# Minibinder swaps against a thioredoxin-like fold protein

The target is a thioredoxin-like fold domain-containing protein from a Candidatus Saccharibacteria bacterium.

Target sequence: MRAVILYHPRSEHEGTVQEYVHDFKRFKGKDLEMVSLETREGADLARLYDVVRYPAIIVIGPDGVLQKIWEAPIMPLMDEVSSYVSDYDRDIARAALLST

Starting binder sequence: SEEDAEALEKVQSYIRIFLRMLAEAAPELSEEISRAQSILEAGVSTEEEAQELGQALERLAQALEEKGEEGEAFLQELQRLIKILGAVRERMAQ

Predicted starting complex, target first:
């Protein structure tokens, strides 16, 4: 699972996004990728998944299928987002598969 | 306890983020928002301080109720946060 937060740089919400990502790492030990809408990747993600309100958190499966989306103005609880983001659990699952 | 302190810090983080999003969406509520933000900035570590935060959020909820339909989504989330904070406070009192 890949979790991304899409945001407008130099917007009023950029500082809030930075704080959310920082606290997510602090409380959950997991990464949430900040992706600016001014980058090619950010614009492509927004177009591909029809994201229209920002900031937005999206979770994308390994096959590129959108699993979950949360759009502004209400930011989701970090526990809810964390249930989809499994950097540690994904690494453990891959290690287990490779060891069999 | 350490678990109670962490829970209090997590709910404070979420409330701070909520208030920033609300301030952008409803600048007319700046007085009520600023009061809650000031309590968070000073730091909340005791039940008494958490009670003070809860009271400020209740006043903000009353102001949101007056907005009617436009404030309904924020009001529902704020009431959820007040409930979470209340549960943390109840644990601290034990």
């Amino acid at each position: 699972m890949r979790a991304v937060i899409l945001y407008h740089p130099r917007s009023e919400h950029e500082g809030t996004v930075q704080e959310y990502v920082h606290d997510f790492k602090r409380f959950k030990g997991k990464d949430l990728e900040m992706v600016s809408l001014e980058t090619r990747e950010g614009a492509d993600l927004a177009r591909l998944y029809d994201v229209v309100r920002y900031p937005a958190i999206i979770v994308i499966g390994p096959d590129g299928v959108l699993q979950k989306i949360w759009e502004a103005p209400i930011m989701p609880l970090m526990d809810e987002v964390s249930s989809y983001v499994s950097d540690y659990d994904r690494d453990i699952a891959r290690a287990a598969l490779l060891s069999t | 306890s350490e678990e109670d302190a962490e829970a209090l810090e997590k709910v404070q983080s979420y409330i701070r983020i909520f208030l920033r999003m609300l301030a952008e969406a409803a600048p007319e509520l700046s007085e009520e928002i600023s009061r809650a933000q000031s309590i968070l900035e000073a730091g909340v570590s005791t039940e008494e301080e958490a009670q003070e935060l809860g009271q400020a959020l209740e006043r903000l909820a009353q102001a949101l109720e007056e907005k009617g339909e436009e404030g309904e989504a924020f009001l529902q989330e704020l009431q959820r946060l007040i409930k979470i904070l209340g549960a943390v406070r109840e644990r601290m009192a034990q």

Every structure and outcome here comes from computational prediction, not from an assay.

## 1. Positions 10 and 21

The first mutant changes the binder's lysine 10 to valine and methionine 21 to leucine, both in helix 1. Lys10 lies against target Phe27, near Lys28, and forms a salt bridge with Asp79; Met21 touches target Thr16, Pro55, Pro73 and Met75. The pair is predicted to diminish binding sharply, so the starting design remains the baseline. No reliable complex emerges. Branched leucine may fit the largely nonpolar patch less well than flexible methionine, but either swap could be responsible.

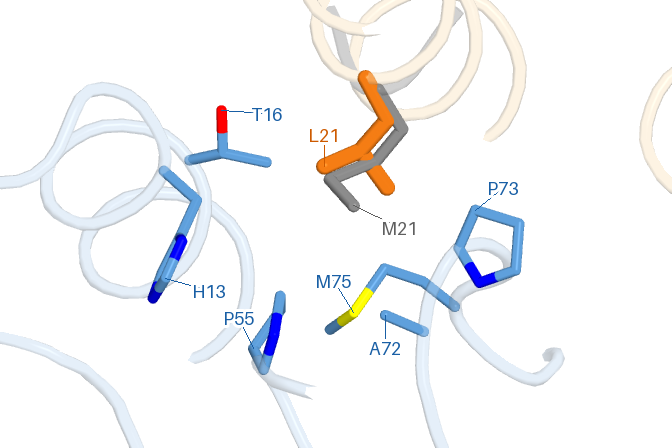
Methionine 21 to leucine near target Thr16, Pro55, Pro73 and Met75, with the old side chain gray, the new one orange and target residues blue. The close-ups each come from a single predicted structure, whose polar contacts are dashed; the text goes by what most predictions agree on, which may be fewer bonds.

## 2. Positions 14 and 21

Tyrosine 14 to glutamate, at a helix 1 position resting on target Leu77, accompanies methionine 21 to glutamate at the proline-rich patch. The predicted effect is strongly negative, and the binder has no dependable placement. Burying a charge among prolines and methionine is a plausible cost, though the swaps are not separated.

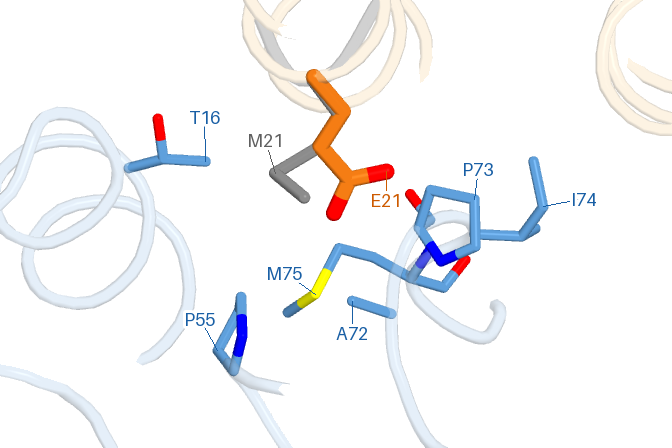
Methionine 21 to glutamate, overlaid on the baseline pose, with target Thr16, Pro55, Pro73 and Met75.

## 3. Position 14

Tyrosine 14 to leucine alone alters the contact with target Leu77. This is expected to reduce affinity greatly, leaving the binding mode uncertain. Nonpolar character is apparently insufficient here; leucine may lack the reach or hydrogen-bonding ability of tyrosine.

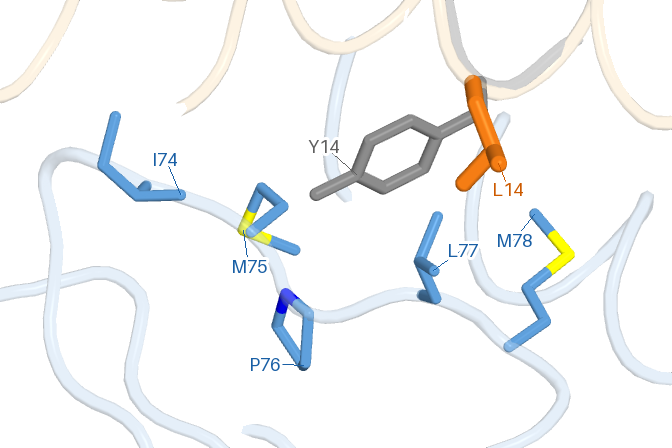
Tyrosine 14 to leucine, overlaid on the baseline pose, with target Met75, Pro76, Leu77 and Met78.

## 4. Positions 10 and 24

This mutant combines lysine 10 to phenylalanine, beside target Phe27, Lys28 and Asp79, with glutamate 24 to arginine. Binder Glu24, further along helix 1, touches the similarly charged target Glu12. Together they are predicted to diminish binding severely. With no trustworthy structure the cause stays open: arginine should suit Glu12, while a rigid ring at position 10 might crowd the site.

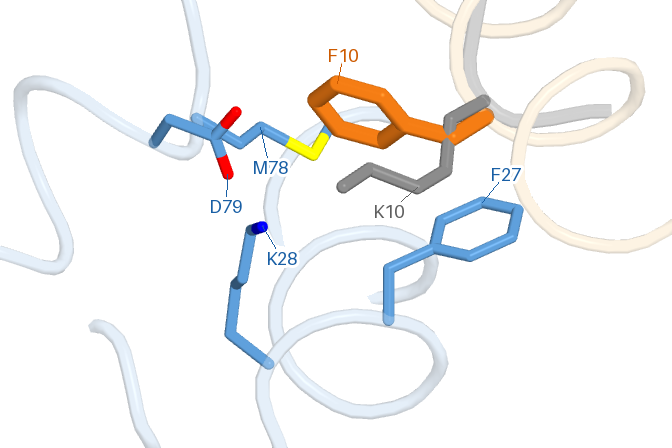
Lysine 10 to phenylalanine with target Phe27, Lys28, Met78 and Asp79.

## 5. Position 14

Tyrosine 14 to valine places a smaller residue opposite target Leu77. The predicted effect is again strongly negative, and the complex cannot be modelled with confidence. Like leucine, valine offers no side-chain hydrogen bond, and its branching also suits helices poorly; either may matter.

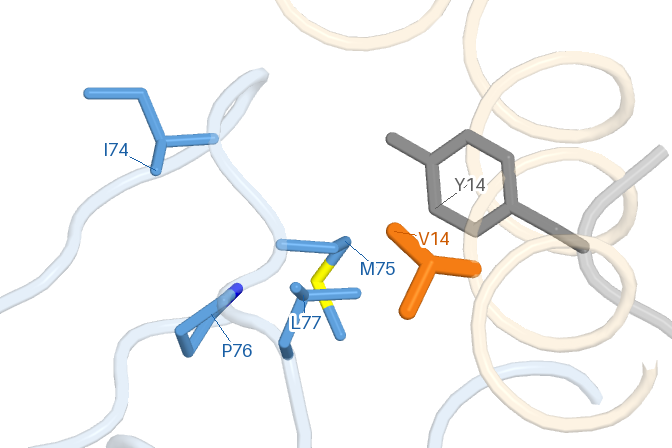
Tyrosine 14 to valine with target Ile74, Met75, Pro76 and Leu77.

## 6. Position 77

Glutamate 77 to glutamine removes a charge from helix 4, where the binder leans on target Ile74. The swap is predicted to boost binding, and this mutant becomes the baseline. Gln77 keeps the Ile74 contact, while binder Arg20 leaves target Thr16. A neutral amide probably costs less than a carboxylate to shield from water beside this hydrophobic loop.

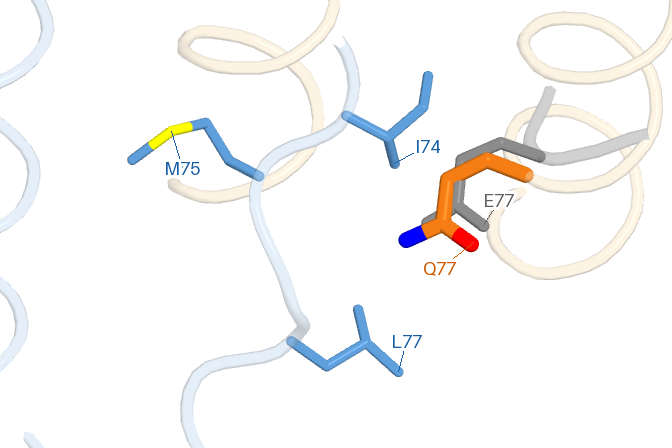
Glutamate 77 to glutamine with target Ile74, Met75 and Leu77.

## 7. Positions 10 and 20

Lysine 10 to leucine is paired with arginine 20 to lysine. Lys10 sits by target Phe27, Lys28 and Asp79, and Arg20, in helix 1, pairs with target Glu19. The combination is expected to enhance affinity, and both swaps join the baseline. Leu10 stays on Phe27, shedding both the Asp79 salt bridge and the like-charge approach to Lys28; Lys20 retains the Glu19 pairing. Relief of repulsion may help, but neither swap can be credited alone.

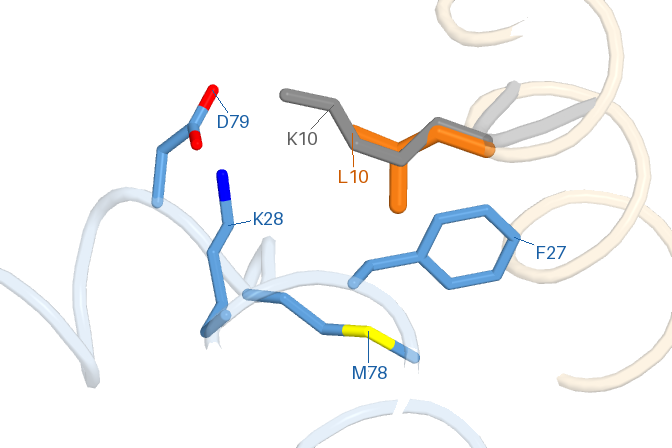
Lysine 10 to leucine with target Phe27, Lys28, Met78 and Asp79.

## 8. Position 16

Arginine 16 to glutamine neutralizes a helix 1 residue that forms a salt bridge with target Glu19. Predicted binding is essentially unchanged, and the swap is not kept. Gln16 has no stable partner, while binder Ile84 picks up target Leu77. The bridge seems dispensable, perhaps because binder Lys20 also serves Glu19.

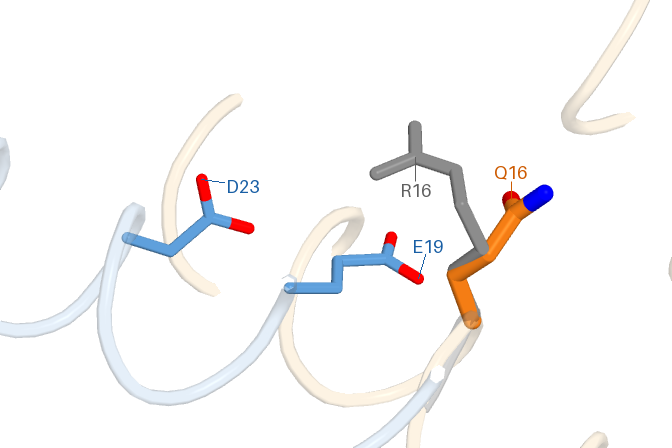
Arginine 16 to glutamine with target Glu19 and Asp23.

## 9. Position 81

Leucine 81 to asparagine changes a helix 4 residue that only grazes target Leu77. The mutant is expected to reduce affinity and is set aside. Asn81 is equally marginal, but binder Tyr14 loses its packing and backbone hydrogen bond with target Met75 and gains Met78, and binder Ser13 leaves target Phe27. These shifts suggest that Leu81 helps hold the binder's helices in position.

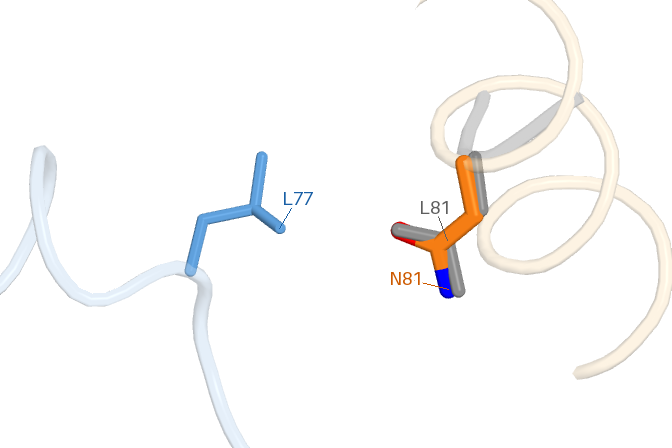
Leucine 81 to asparagine with target Leu77.

## 10. Position 20

Lysine 20 to serine shortens another partner of target Glu19. The predicted effect is neutral, so the baseline stands. Ser20 trades the salt bridge for contact with target Thr16. Binder Glu6 gains target Phe27 as Ser13 loses it, and binder Tyr14 stops packing against target Met75. Binder Arg16 may be partner enough for Glu19.

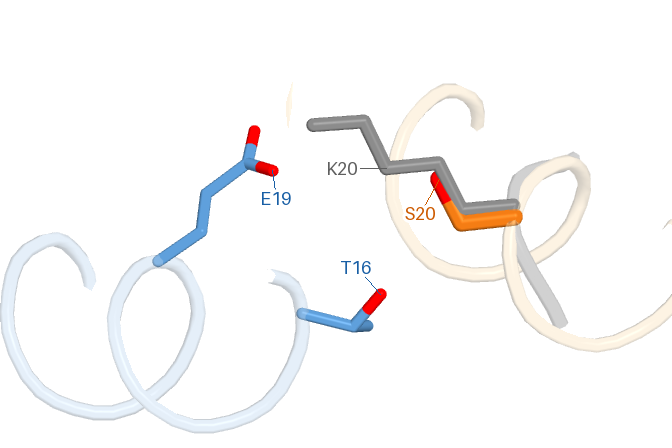
Lysine 20 to serine with target Thr16 and Glu19.

## 11. Positions 14 and 24

The swaps are tyrosine 14 to aspartate and glutamate 24 to glutamine. In the baseline, Tyr14 covers target Met75, Pro76 and Leu77 and hydrogen-bonds to the Met75 backbone, while Glu24 abuts target Glu12. This mutant is predicted to boost binding and becomes the baseline.

Asp14 keeps Leu77 and hydrogen-bonds to the backbone of target Met78, which begins a helix, where exposed backbone amides typically welcome a carboxylate. Gln24 still touches Glu12, replacing the like-charge pairing with a hydrogen bond to its backbone. Binder Leu10 also reaches target Met78, and binder Gln77 and Leu81 settle against target Leu77. Either swap, or both, could drive the gain.

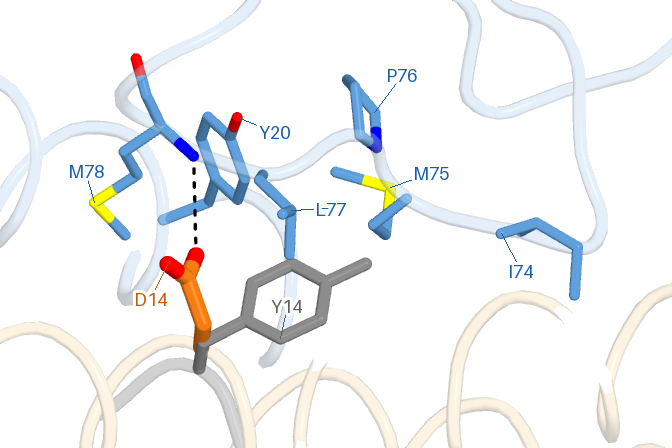
Tyrosine 14 to aspartate with target Met75, Pro76, Leu77 and Met78.

## 12. Position 24

Glutamine 24 to histidine alters the residue that touches target Glu12 and bonds to its backbone. Expected affinity holds steady, and Gln24 stays. His24 reproduces both interactions, suggesting that another hydrogen-bond donor serves equally well.

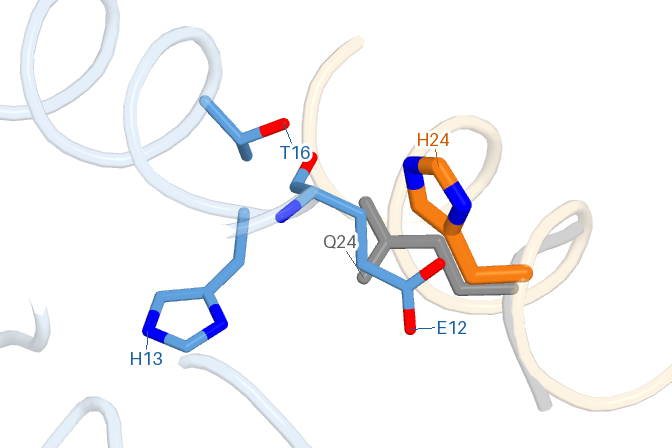
Glutamine 24 to histidine with target Glu12, His13 and Thr16.

## 13. Positions 9 and 80

Glutamate 9 to leucine in helix 1 comes with arginine 80 to glutamate in helix 4. Glu9 pairs with target Arg26 and touches Phe27; Arg80 pairs with target Glu80 and touches Leu77. The predicted effect is negligible, and neither swap is adopted. Both salt bridges disappear. Leu9 keeps Phe27, binder Ser13 loses it, and the binder's new Glu80 only brushes Leu77. These ion pairs probably add little, as is common where water can reach them.

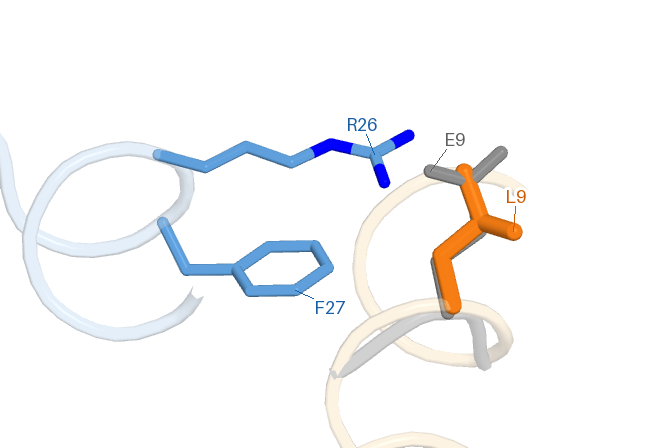
Glutamate 9 to leucine with target Arg26 and Phe27.

## 14. Positions 6 and 10

Glutamate 6 to aspartate trims a helix 1 residue that skims target Phe27, and leucine 10 to lysine replaces one lying on Phe27 and Met78. Predicted binding stays level, and the baseline is retained. Asp6 remains peripheral. Lys10 keeps Phe27 and regains the Asp79 bridge and proximity to Lys28, while binder Asp14 takes up packing on target Met78. Leucine thus appears inessential in this setting.

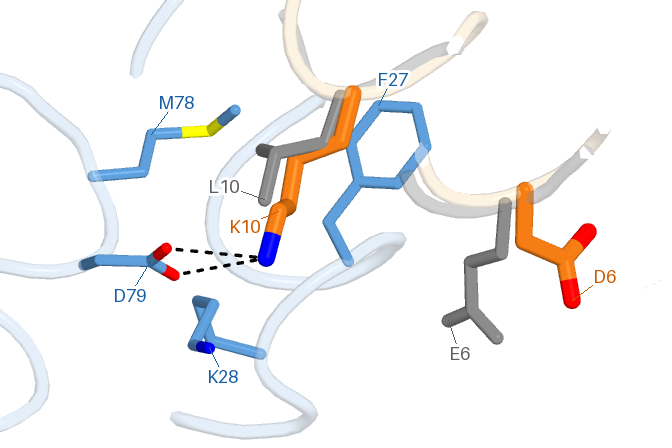
Leucine 10 to lysine and glutamate 6 to aspartate with target Phe27, Lys28, Met78 and Asp79.

## 15. Positions 10 and 17

Leucine 10 to valine, over target Phe27 and Met78, is combined with isoleucine 17 to arginine. Ile17, in helix 1, nestles against target Glu19, Tyr20 and Met75. The mutant is predicted to diminish binding and is dropped. Val10 holds only Phe27. Arg17 touches target Thr16, Tyr20 and Met75 and pairs with Asp23, but binder Ser13, Arg16 and Met21 lose target Phe27, Glu19 and Thr16, respectively. The long, charged arginine may displace its neighbors, although valine could share the blame.

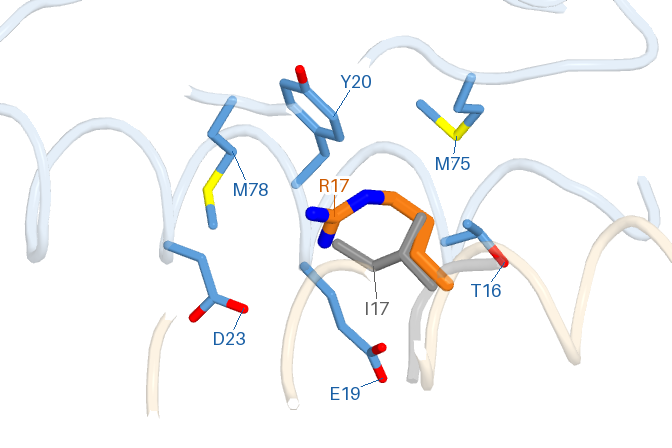
Isoleucine 17 to arginine with target Thr16, Glu19, Tyr20, Asp23 and Met75.

## 16. Position 14

Aspartate 14 to asparagine removes the charge from the residue touching target Leu77 and the Met78 backbone. No appreciable change in affinity is expected, and Asp14 remains. Asn14 preserves both the packing and the hydrogen bond, implying that an acceptor matters more than a negative charge.

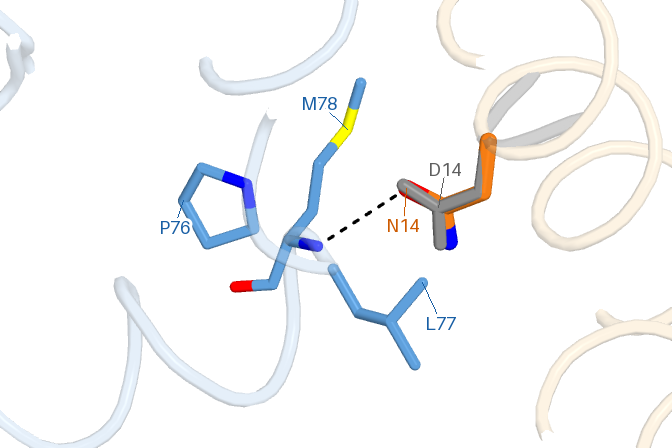
Aspartate 14 to asparagine with target Pro76, Leu77 and Met78.

## 17. Positions 10 and 24

Leucine 10 to glutamate, facing target Phe27 and Met78, accompanies glutamine 24 to arginine, at target Glu12. The predicted effect is neutral, and the baseline is unchanged. Glu10 keeps Phe27 and pairs with target Lys28 but approaches Asp79; binder Asp14 gains packing on target Met78. Arg24 exchanges the backbone hydrogen bond for a salt bridge with Glu12. Flanked by opposite charges, a charged residue at position 10 probably gains about what it loses.

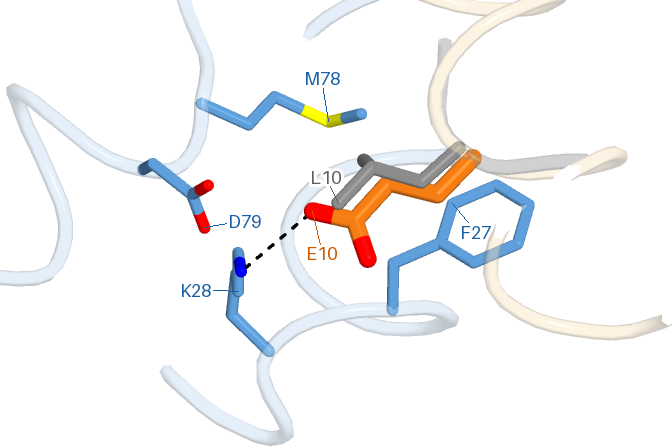
Leucine 10 to glutamate with target Phe27, Lys28, Met78 and Asp79.

## 18. Positions 9 and 14

Glutamate 9 to aspartate shortens the partner of target Arg26 and Phe27, while aspartate 14 to glutamate lengthens that of target Leu77 and the Met78 backbone. Predicted binding barely moves, and neither swap is kept. All these contacts persist, and Glu14 adds packing on Met78. Its tolerance here points toward the position 21 swap as the problem in mutant 2, although the baselines differ.

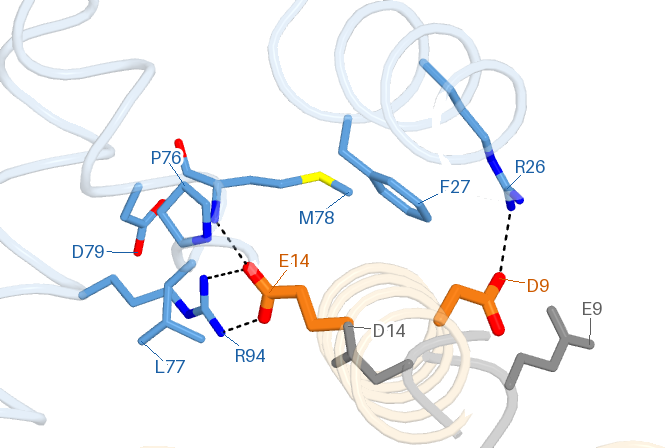
Aspartate 14 to glutamate and glutamate 9 to aspartate with target Arg26, Phe27, Leu77 and Met78.

## The best design and what the target favors

Mutant 11 is the best overall, carrying Leu10, Asp14, Lys20, Gln24 and Gln77. It is predicted to bind far better than the starting design, through a confidently modelled interface in which Gln77 also hydrogen-bonds to the backbone of target Met75.

Final binder sequence: SEEDAEALELVQSDIRIFLKMLAQAAPELSEEISRAQSILEAGVSTEEEAQELGQALERLAQALEEKGEEGEAFLQQLQRLIKILGAVRERMAQ

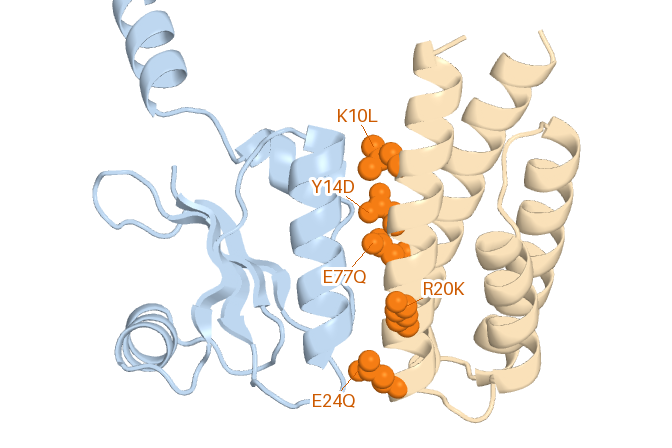
The final complex, with the target pale blue, the binder pale orange and side chains that differ from the start as orange spheres.

The predictions favor a nonpolar center, with binder Ile17 against target Tyr20 and Met75, and binder Met21 against target Pro55, Pro73 and Met75. Every mutant altering either fares worse, though always alongside a second swap. From helix 4, Phe74, never varied, covers target Pro73 and Ile74, while neutral Gln77 and hydrophobic Leu81 are favored beside target Leu77.

Around this center, the predictions favor hydrogen bonds to the target's backbone. Aspartate, asparagine or glutamate at binder position 14 can engage target Met78, and glutamine or histidine at position 24 can engage target Glu12, where arginine is also tolerated. Position 10 accepts leucine, lysine or glutamate against target Phe27. The salt bridges from binder positions 9, 16, 20 and 80 appear expendable in the combinations tried.

The predictions disfavor leucine or valine at position 14, glutamate at 77 and asparagine at 81. On the weaker evidence of paired swaps, they also argue against charge at 17 or 21, leucine at 21, valine or phenylalanine at 10, and an acid at 24 facing target Glu12.